# Side-chain swaps at the interface of a minibinder with Pan189_27640

## The starting interface

The starting design was a three-helix minibinder of 74 residues, modelled against the bacterial UPF0235 protein Pan189_27640. All structures and outcomes described here were computed predictions, and none was tested in the laboratory.

Target sequence: MSHFDWKDGDLHLRLKVVPRSSKDSIAGLLGDRLKVTITAPPVDGKANAHLIRWFAKLCGVPKSSVEVIAGETSRNKTIAIIGPQNLPSVLHLDDSAPARKHPTSHASRRWSPSLAYSARAS

Starting design: SREEAARRLREVKAFMRDVMRNINRYRAANAGRMSEETKRQLDDIVSKIDDEPPDSPLFRTYLEEAVALLKRLQ

Computed backbone of the complex, before any changes:
């Protein structure tokens, strides 16, 4: 299984997180995971918040576009990055970035927020 | 009820993901073509979304504001 997967233009990354390190780094592949070191302690939410800020900056997206979707309390985490704008080579995403060719070829497609999130009157 | 609140939070986060995907796509497709006003409007609403707790009533309001902006830009 690969350390990454693309879902509707969103990047999912499987991470192996090593906390309490001397620096933040992406240390290459470890099996089906991308090994990352972080300076943050392995304390409730601090590692996750750190990863979110770091990967948002790396991928050129707002913090709200990065989410820990699995492994919230585990060193084996999965993060989702919604519509990444930068794909740094250190992520080892082969030549499989699907959104680089012509992102606007469906310019006539209208967007509708059709999800069940309509406002509540009361 | 706590169960209804949890369901609402999941729905709001799904809404947020859809909104952010469309903002990110709009910015990518229109890089270098946006007016300064459009850039400011997008930056402003993104900042509000980034800084507001998802369980806050204001969070949904900001998502709805972002939807309105995206519709005007289409």
């Amino acid at each position: 299984m690969s350390h990454f997967d693309w879902k509707d233009g969103d990047l999912h990354l499987r991470l192996k997180v090593v906390p309490r390190s001397s620096k933040d780094s992406i240390a290459g592949l470890l099996g089906d995971r991308l090994k990352v070191t972080i300076t943050a302690p392995p304390v409730d939410g601090k590692a996750n918040a750190h990863l979110i800020r770091w990967f948002a900056k790396l991928c050129g997206v707002p913090k709200s576009s990065v989410e820990v979707i699995a492994g919230e309390t585990s060193r084996n985490k999965t993060i989702a990055i919604i519509g990444p704008q930068n794909l740094p080579s250190v992520l080892h995403l082969d030549d499989s970035a699907p959104a680089r060719k012509h992102p606007t070829s469906h310019a006539s497609r209208r967007w509708s927020p059709s999800l069940a999130y309509s406002a509540r009157a009361s | 009820s706590r169960e209804e609140a949890a369901r609402r939070l999941r729905e709001v986060k799904a809404f947020m993901r859809d909104v952010m995907r469309n903002i990110n796509r709009y910015r990518a497709a229109n890089a270098g073509r946006m007016s300064e006003e459009t850039k400011r409007q997008l930056d402003d609403i993104v900042s509000k979304i980034d800084d507001e707790p998802p369980d806050s009533p204001l969070f949904r309001t900001y998502l709805e504001e972002a939807v309105a902006l995206l519709k005007r830009l289409q």

Helix 1 supplied most of the binder's contact surface. Its Arg17 and Arg21 formed salt bridges with target Glu67 and Asp10, respectively, while its Met16, Met20 and Asn24 lay along target residues Pro62 to Ser65. From helix 2, Val46 rested on target Pro62, and Asp50 hydrogen-bonded to target Lys63 and Ser64. Helix 3 faced Trp111, Pro113 and Tyr117, near the target's C-terminus.

Each mutant was made from the best design so far, called the reference, and was compared with it.

## Polar contacts of helices 1 and 2

Swapping binder Ala31 to Arg was predicted to be neutral. The alanine, in the loop after helix 1, had no stable contact with the target, whereas the arginine reached far enough to hydrogen-bond to target Gln85. Binder Asp18 and Asp50 also gained contacts. An exposed hydrogen bond competes with water, which may be why the addition brought no advantage, and the swap was not kept.

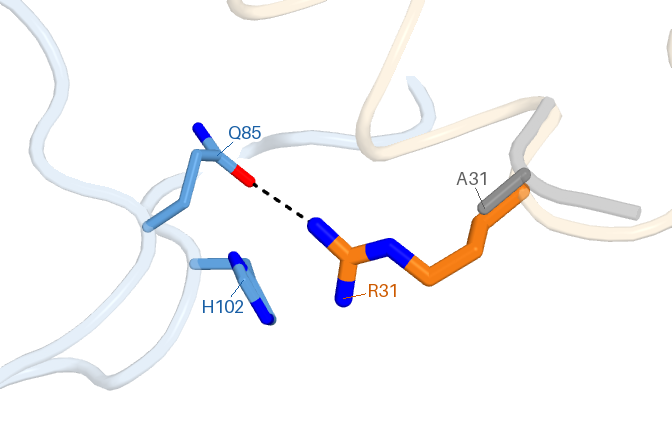
Binder Ala31 to Arg, with the old side chain in gray, the new one in orange, and target Gln85 and His102 in blue. Throughout, dashed lines are the polar contacts of just the one model drawn; a bond that most other predictions lack is treated as absent in the text.

Binder Arg17 to Glu, in helix 1, was predicted to impair binding. The arginine had paired with target Glu67 and lain against target Ile82, and with glutamate the binder could not be placed with confidence. The likely cause was that an attraction had become a repulsion between carboxylates. Arg17 was retained.

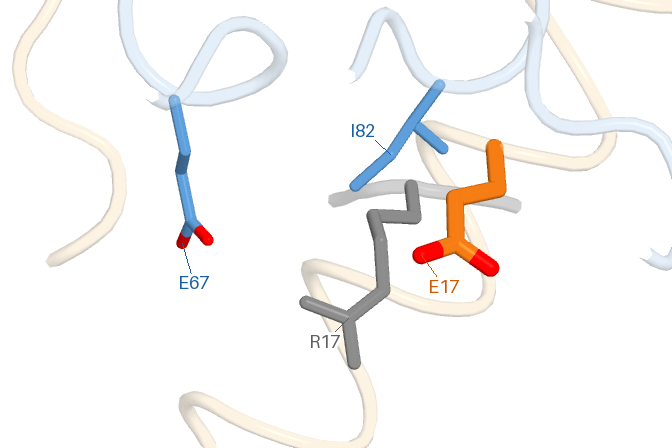
Binder Arg17 to Glu, beside target Glu67 and Ile82.

The mutant carrying Asp50 to Lys, in helix 2, was expected to be a weaker binder. The aspartate had hydrogen-bonded to the backbone of target Lys63 and Ser64 and to the serine's hydroxyl. These residues begin a short helix, where exposed backbone amides suit a negatively charged acceptor. Lysine cannot fill that role, which probably explains why no reliable complex emerged. The starting design remained the reference.

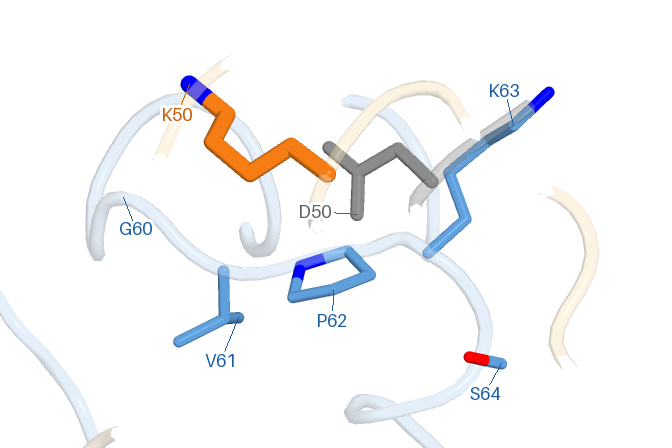
Binder Asp50 to Lys, with target residues Gly60 to Ser64.

Two binder swaps made together, Asn24 to Tyr and Lys39 to Glu, were predicted to be beneficial. In helix 1, Asn24 had hydrogen-bonded to target Ser65 and the backbone of target Ile82. The tyrosine gave up those bonds and lay against target Gly83, whose lack of a side chain can let a ring approach the backbone. Position 39, in helix 2, made no lasting target contact in either form, while binder Asp50 gained packing against target Pro62. This mutant alone could not apportion the gain, and both swaps entered the reference.

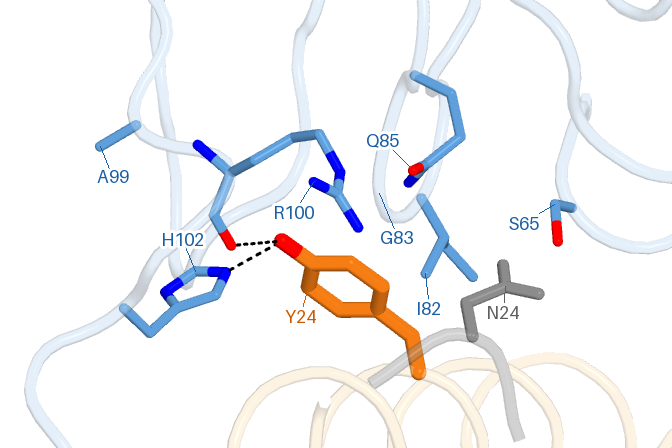
Binder Asn24 to Tyr, among target residues including Ser65, Ile82, Gly83 and Gln85.

## Helix 3 and the target's C-terminal region

Binder Lys71 to Gly was expected to leave affinity about the same. The lysine had touched target Pro113 in the starting design, but it had no persistent contact in the current reference, and neither did the glycine. Elsewhere, binder Val19 came to rest on target Trp111. The lysine appeared to contribute little, although with nothing gained the reference stood.

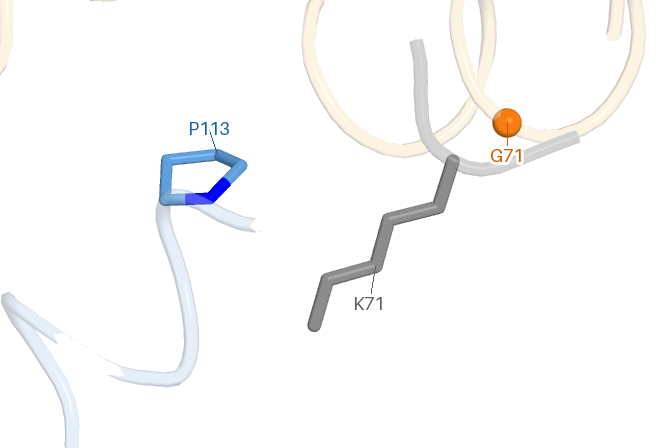
Binder Lys71 to Gly, near target Pro113.

The charge reversal of binder Glu64 to Arg was predicted to be neutral. The glutamate had only grazed target Arg120, and the arginine similarly brushed target Tyr117, Ala121 and Ser122. Binder Asp18 picked up packing against target Tyr117. Position 64 seemed too peripheral for either charge to matter, and the swap was set aside.

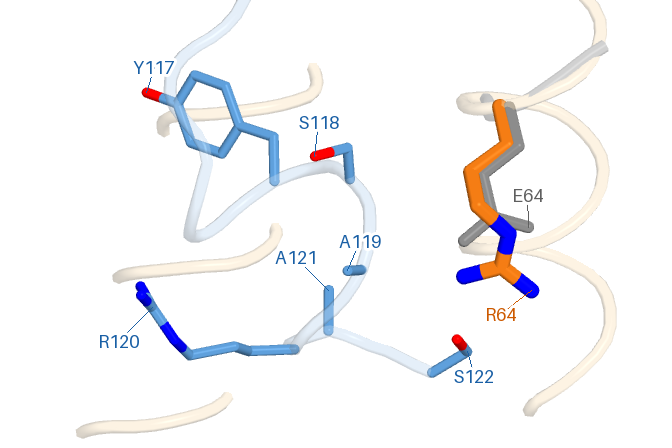
Binder Glu64 to Arg, with target residues Tyr117 to Ser122.

Changing binder Leu70 to Ser was expected to reduce affinity. The leucine had packed against target Trp111, whereas the serine made no consistent contact and the binder adopted a different pose. A small polar side chain covers an indole ring poorly, so the loss of this hydrophobic contact plausibly unseated the binder. Leu70 stayed in the reference.

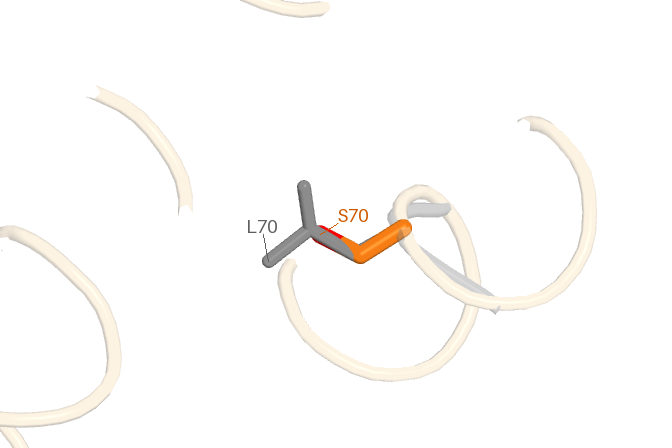
Binder Leu70 to Ser, with the old binder laid onto the new pose and no target residue near enough to be drawn.

## The surface around target Ser64 and Gly83

In helix 1, binder Met16 to Arg was predicted to improve binding. Both side chains packed against target Ser64, so the contacts did not explain the difference. Arginine may have preserved the packing through its long aliphatic stem while bringing positive charge near target Glu67, although no salt bridge was seen. Arg16 was carried forward with Tyr24 and Glu39.

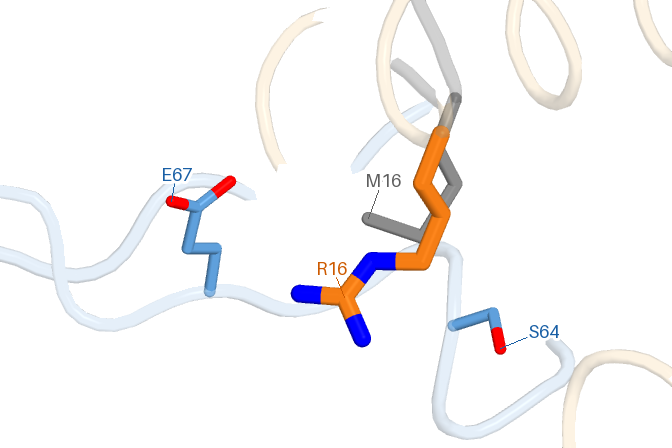
Binder Met16 to Arg, beside target Ser64 and Glu67.

Reverting binder Tyr24 to Asn was predicted to be strongly deleterious. In the reference, the ring lay against target Gly83 and Pro103. The asparagine only skimmed target Gly83, Gln85 and Arg100 and did not recover its original hydrogen bonds, and a new bond from binder Asn22 to target Trp111 failed to compensate. Because Glu39 was still present, this mutant isolated position 24 and suggested that the ring's packing had mattered in the earlier double swap. Tyr24 was kept.

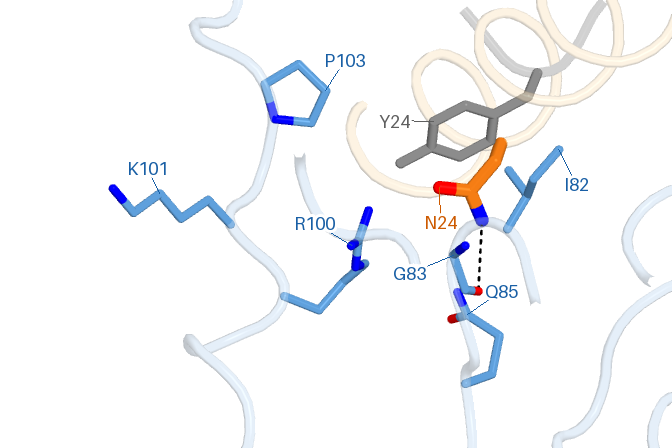
Binder Tyr24 to Asn, among target residues including Gly83, Gln85, Arg100 and Pro103.

Binder Asp50 to Glu was expected to reduce affinity sharply. The aspartate had fitted against target Pro62 and Lys63 while hydrogen-bonding to Lys63 and Ser64, and the glutamate mutant had no dependable placement. Glutamate keeps the charge but adds a methylene group, so the site apparently required a carboxylate at a particular distance from helix 2. The swap was discarded.

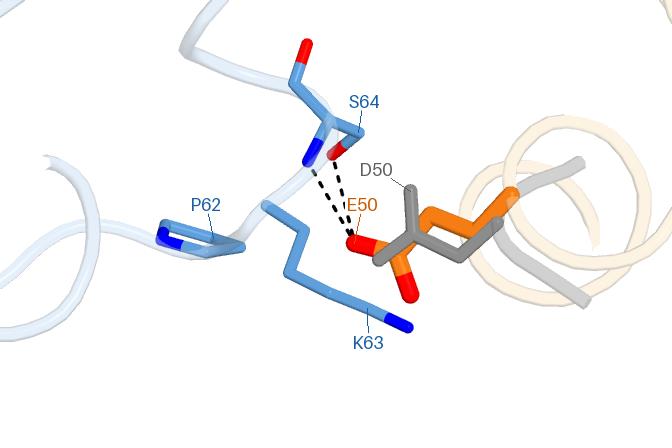
Binder Asp50 to Glu, with target Pro62, Lys63 and Ser64.

With Arg17 to Ser, the design was expected to be a much weaker binder. Serine has neither the charge to pair with target Glu67 nor the length to cover target Ile82, and the model settled on no convincing complex. The earlier result with glutamate therefore probably reflected the loss of arginine's own contacts as well as any repulsion. The reference was unchanged.

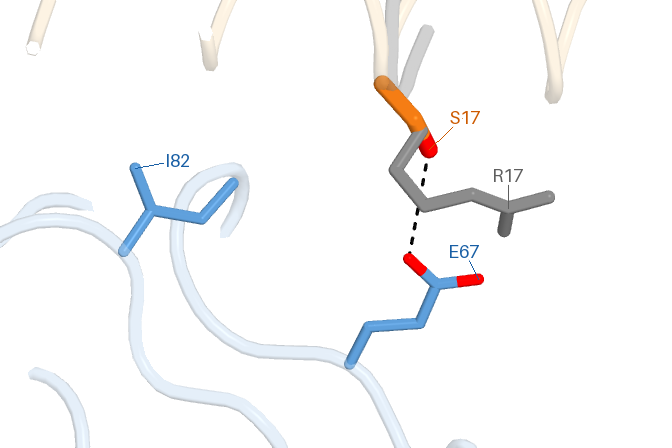
Binder Arg17 to Ser, beside target Glu67 and Ile82.

Combining binder Asn22 to Tyr with Tyr24 to Lys was predicted to impair binding severely. In the reference, Asn22 made only glancing contact with target Trp111, while Tyr24 lay on target Gly83 and Pro103. The mutant's position on the target was uncertain. Loss of the ring at position 24 would fit the result of the asparagine reversion, but harm from the added bulk at position 22 could not be excluded. Neither swap was adopted.

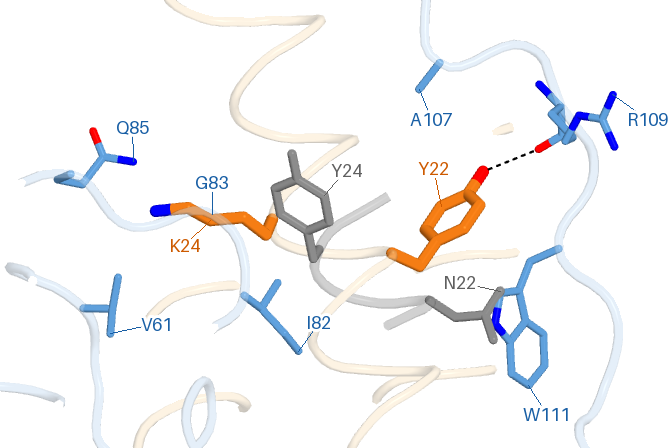
Binder Tyr24 to Lys and Asn22 to Tyr, with target residues including Ile82, Gly83 and Trp111.

Binder Met20 to Arg was predicted to be highly deleterious. The methionine had nestled against target Pro62 and Ser64, and no trustworthy arrangement was found with arginine. The same substitution had been favored one helical turn away, at position 16. Position 20 was probably more enclosed, so that a charged group there would shed water without adequate compensation. Met20 was retained.

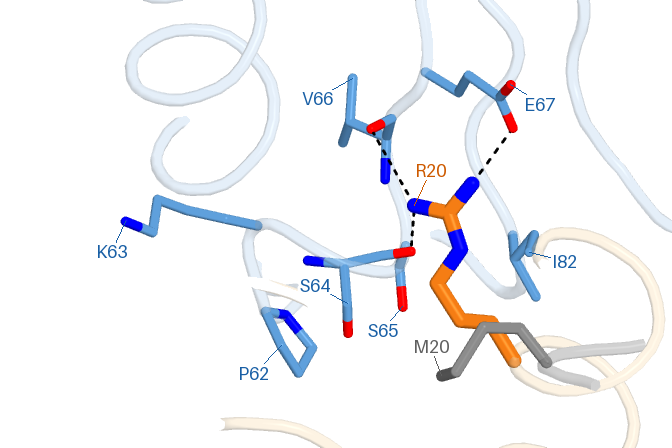
Binder Met20 to Arg, with target residues Pro62 to Glu67 and Ile82.

A mutant pairing binder Asp50 to Lys with Lys71 to Arg was expected to be a far weaker binder. It removed the aspartate that engaged target Pro62 to Ser64, along with a lysine that scarcely reached target Trp111, and it could not be positioned reliably. Asp50 to Lys was the likelier cause, having been deleterious alone in the starting design, although Arg71 was never examined separately. Both swaps were dropped.

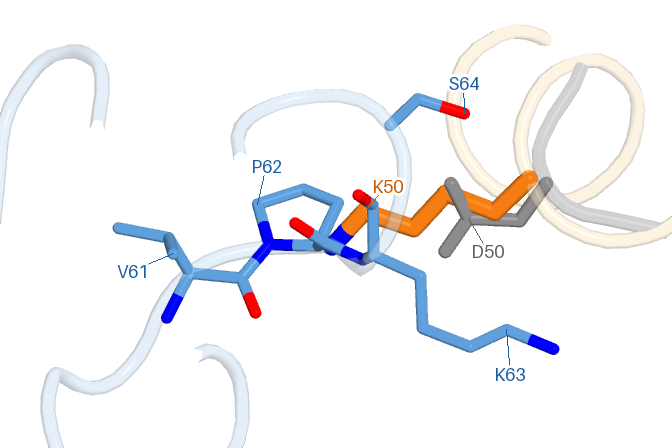
Binder Asp50 to Lys, with the mutant laid onto the earlier design's pose beside target residues Val61 to Ser64.

## Positions around the contact surface

Binder Asp43 to Asn, in helix 2, was expected to enhance affinity. Neither residue held a steady contact with the target, but the binder shifted its pose. Removing a negative charge may have acted indirectly, though the contacts offered no explanation. This mutant became the reference.

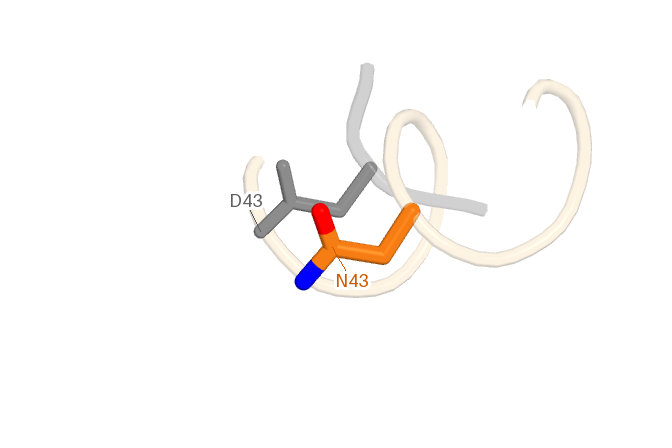
Binder Asp43 to Asn, with no target residue near enough to be drawn.

Together, binder Val19 to Ile and Tyr26 to Leu were predicted to impair binding. Neither of these helix 1 positions had engaged the target consistently in the reference. In the mutant, Ile19 just reached target Trp111, Leu26 had no stable partner, and binder Phe15 gained packing against target Pro113. These contacts did not account for the loss, which might have arisen in the binder's own packing and could not be assigned to either swap. The pair was not kept.

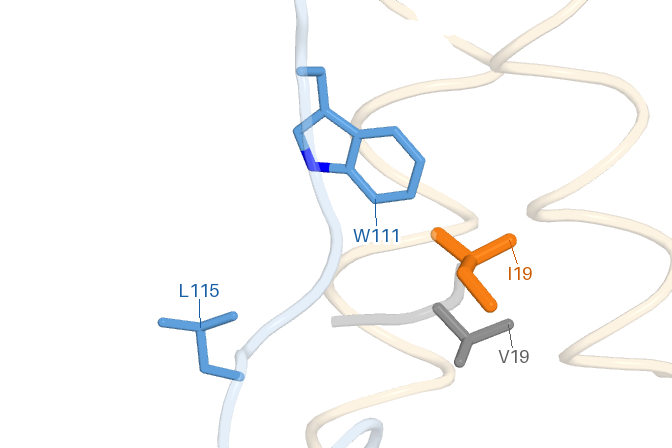
Binder Val19 to Ile, near target Trp111 and Leu115.

## The interface as a whole

The best design carried Met16 to Arg, Asn24 to Tyr, Lys39 to Glu and Asp43 to Asn, and it was expected to be a far stronger binder than the starting design.

Final design: SREEAARRLREVKAFRRDVMRNIYRYRAANAGRMSEETERQLNDIVSKIDDEPPDSPLFRTYLEEAVALLKRLQ

Its interface was modelled with confidence and preserved the original salt bridges and the hydrogen bonds of binder Asp50. Binder Tyr24 now lay against target Gly83 and Thr104, and binder Arg25 and Ala29 met target Ala107 and Ser108. Binder Asn22, Leu70 and Gln74 gathered around target Trp111.

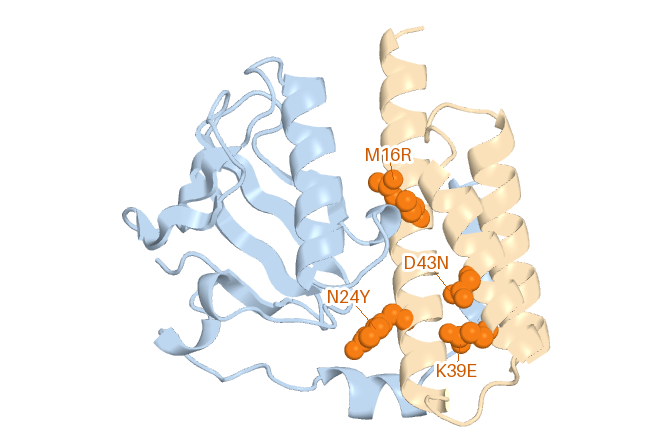
The whole final complex, with the target in pale blue, the binder in pale orange, and the side chains that differ from the start as orange spheres.

For this target, the predictions favored a binder with aspartate at position 50 to meet the backbone of target Lys63 and Ser64, and arginine at 17 to pair with target Glu67. They also favored a nonpolar side chain such as methionine at 20 against target Pro62, a tyrosine ring at 24 over target Gly83, and a hydrophobic residue such as leucine at 70 against target Trp111. Arginine at 16 and asparagine at 43 were preferred for less evident reasons, whereas the single swaps at 31, 64 and 71 made little difference. The changes to avoid, by these predictions, were lengthening the acid or reversing its charge at 50, removing the arginine at 17, introducing a positive charge at 20, and trading the packing at 24 or 70 for a small polar side chain.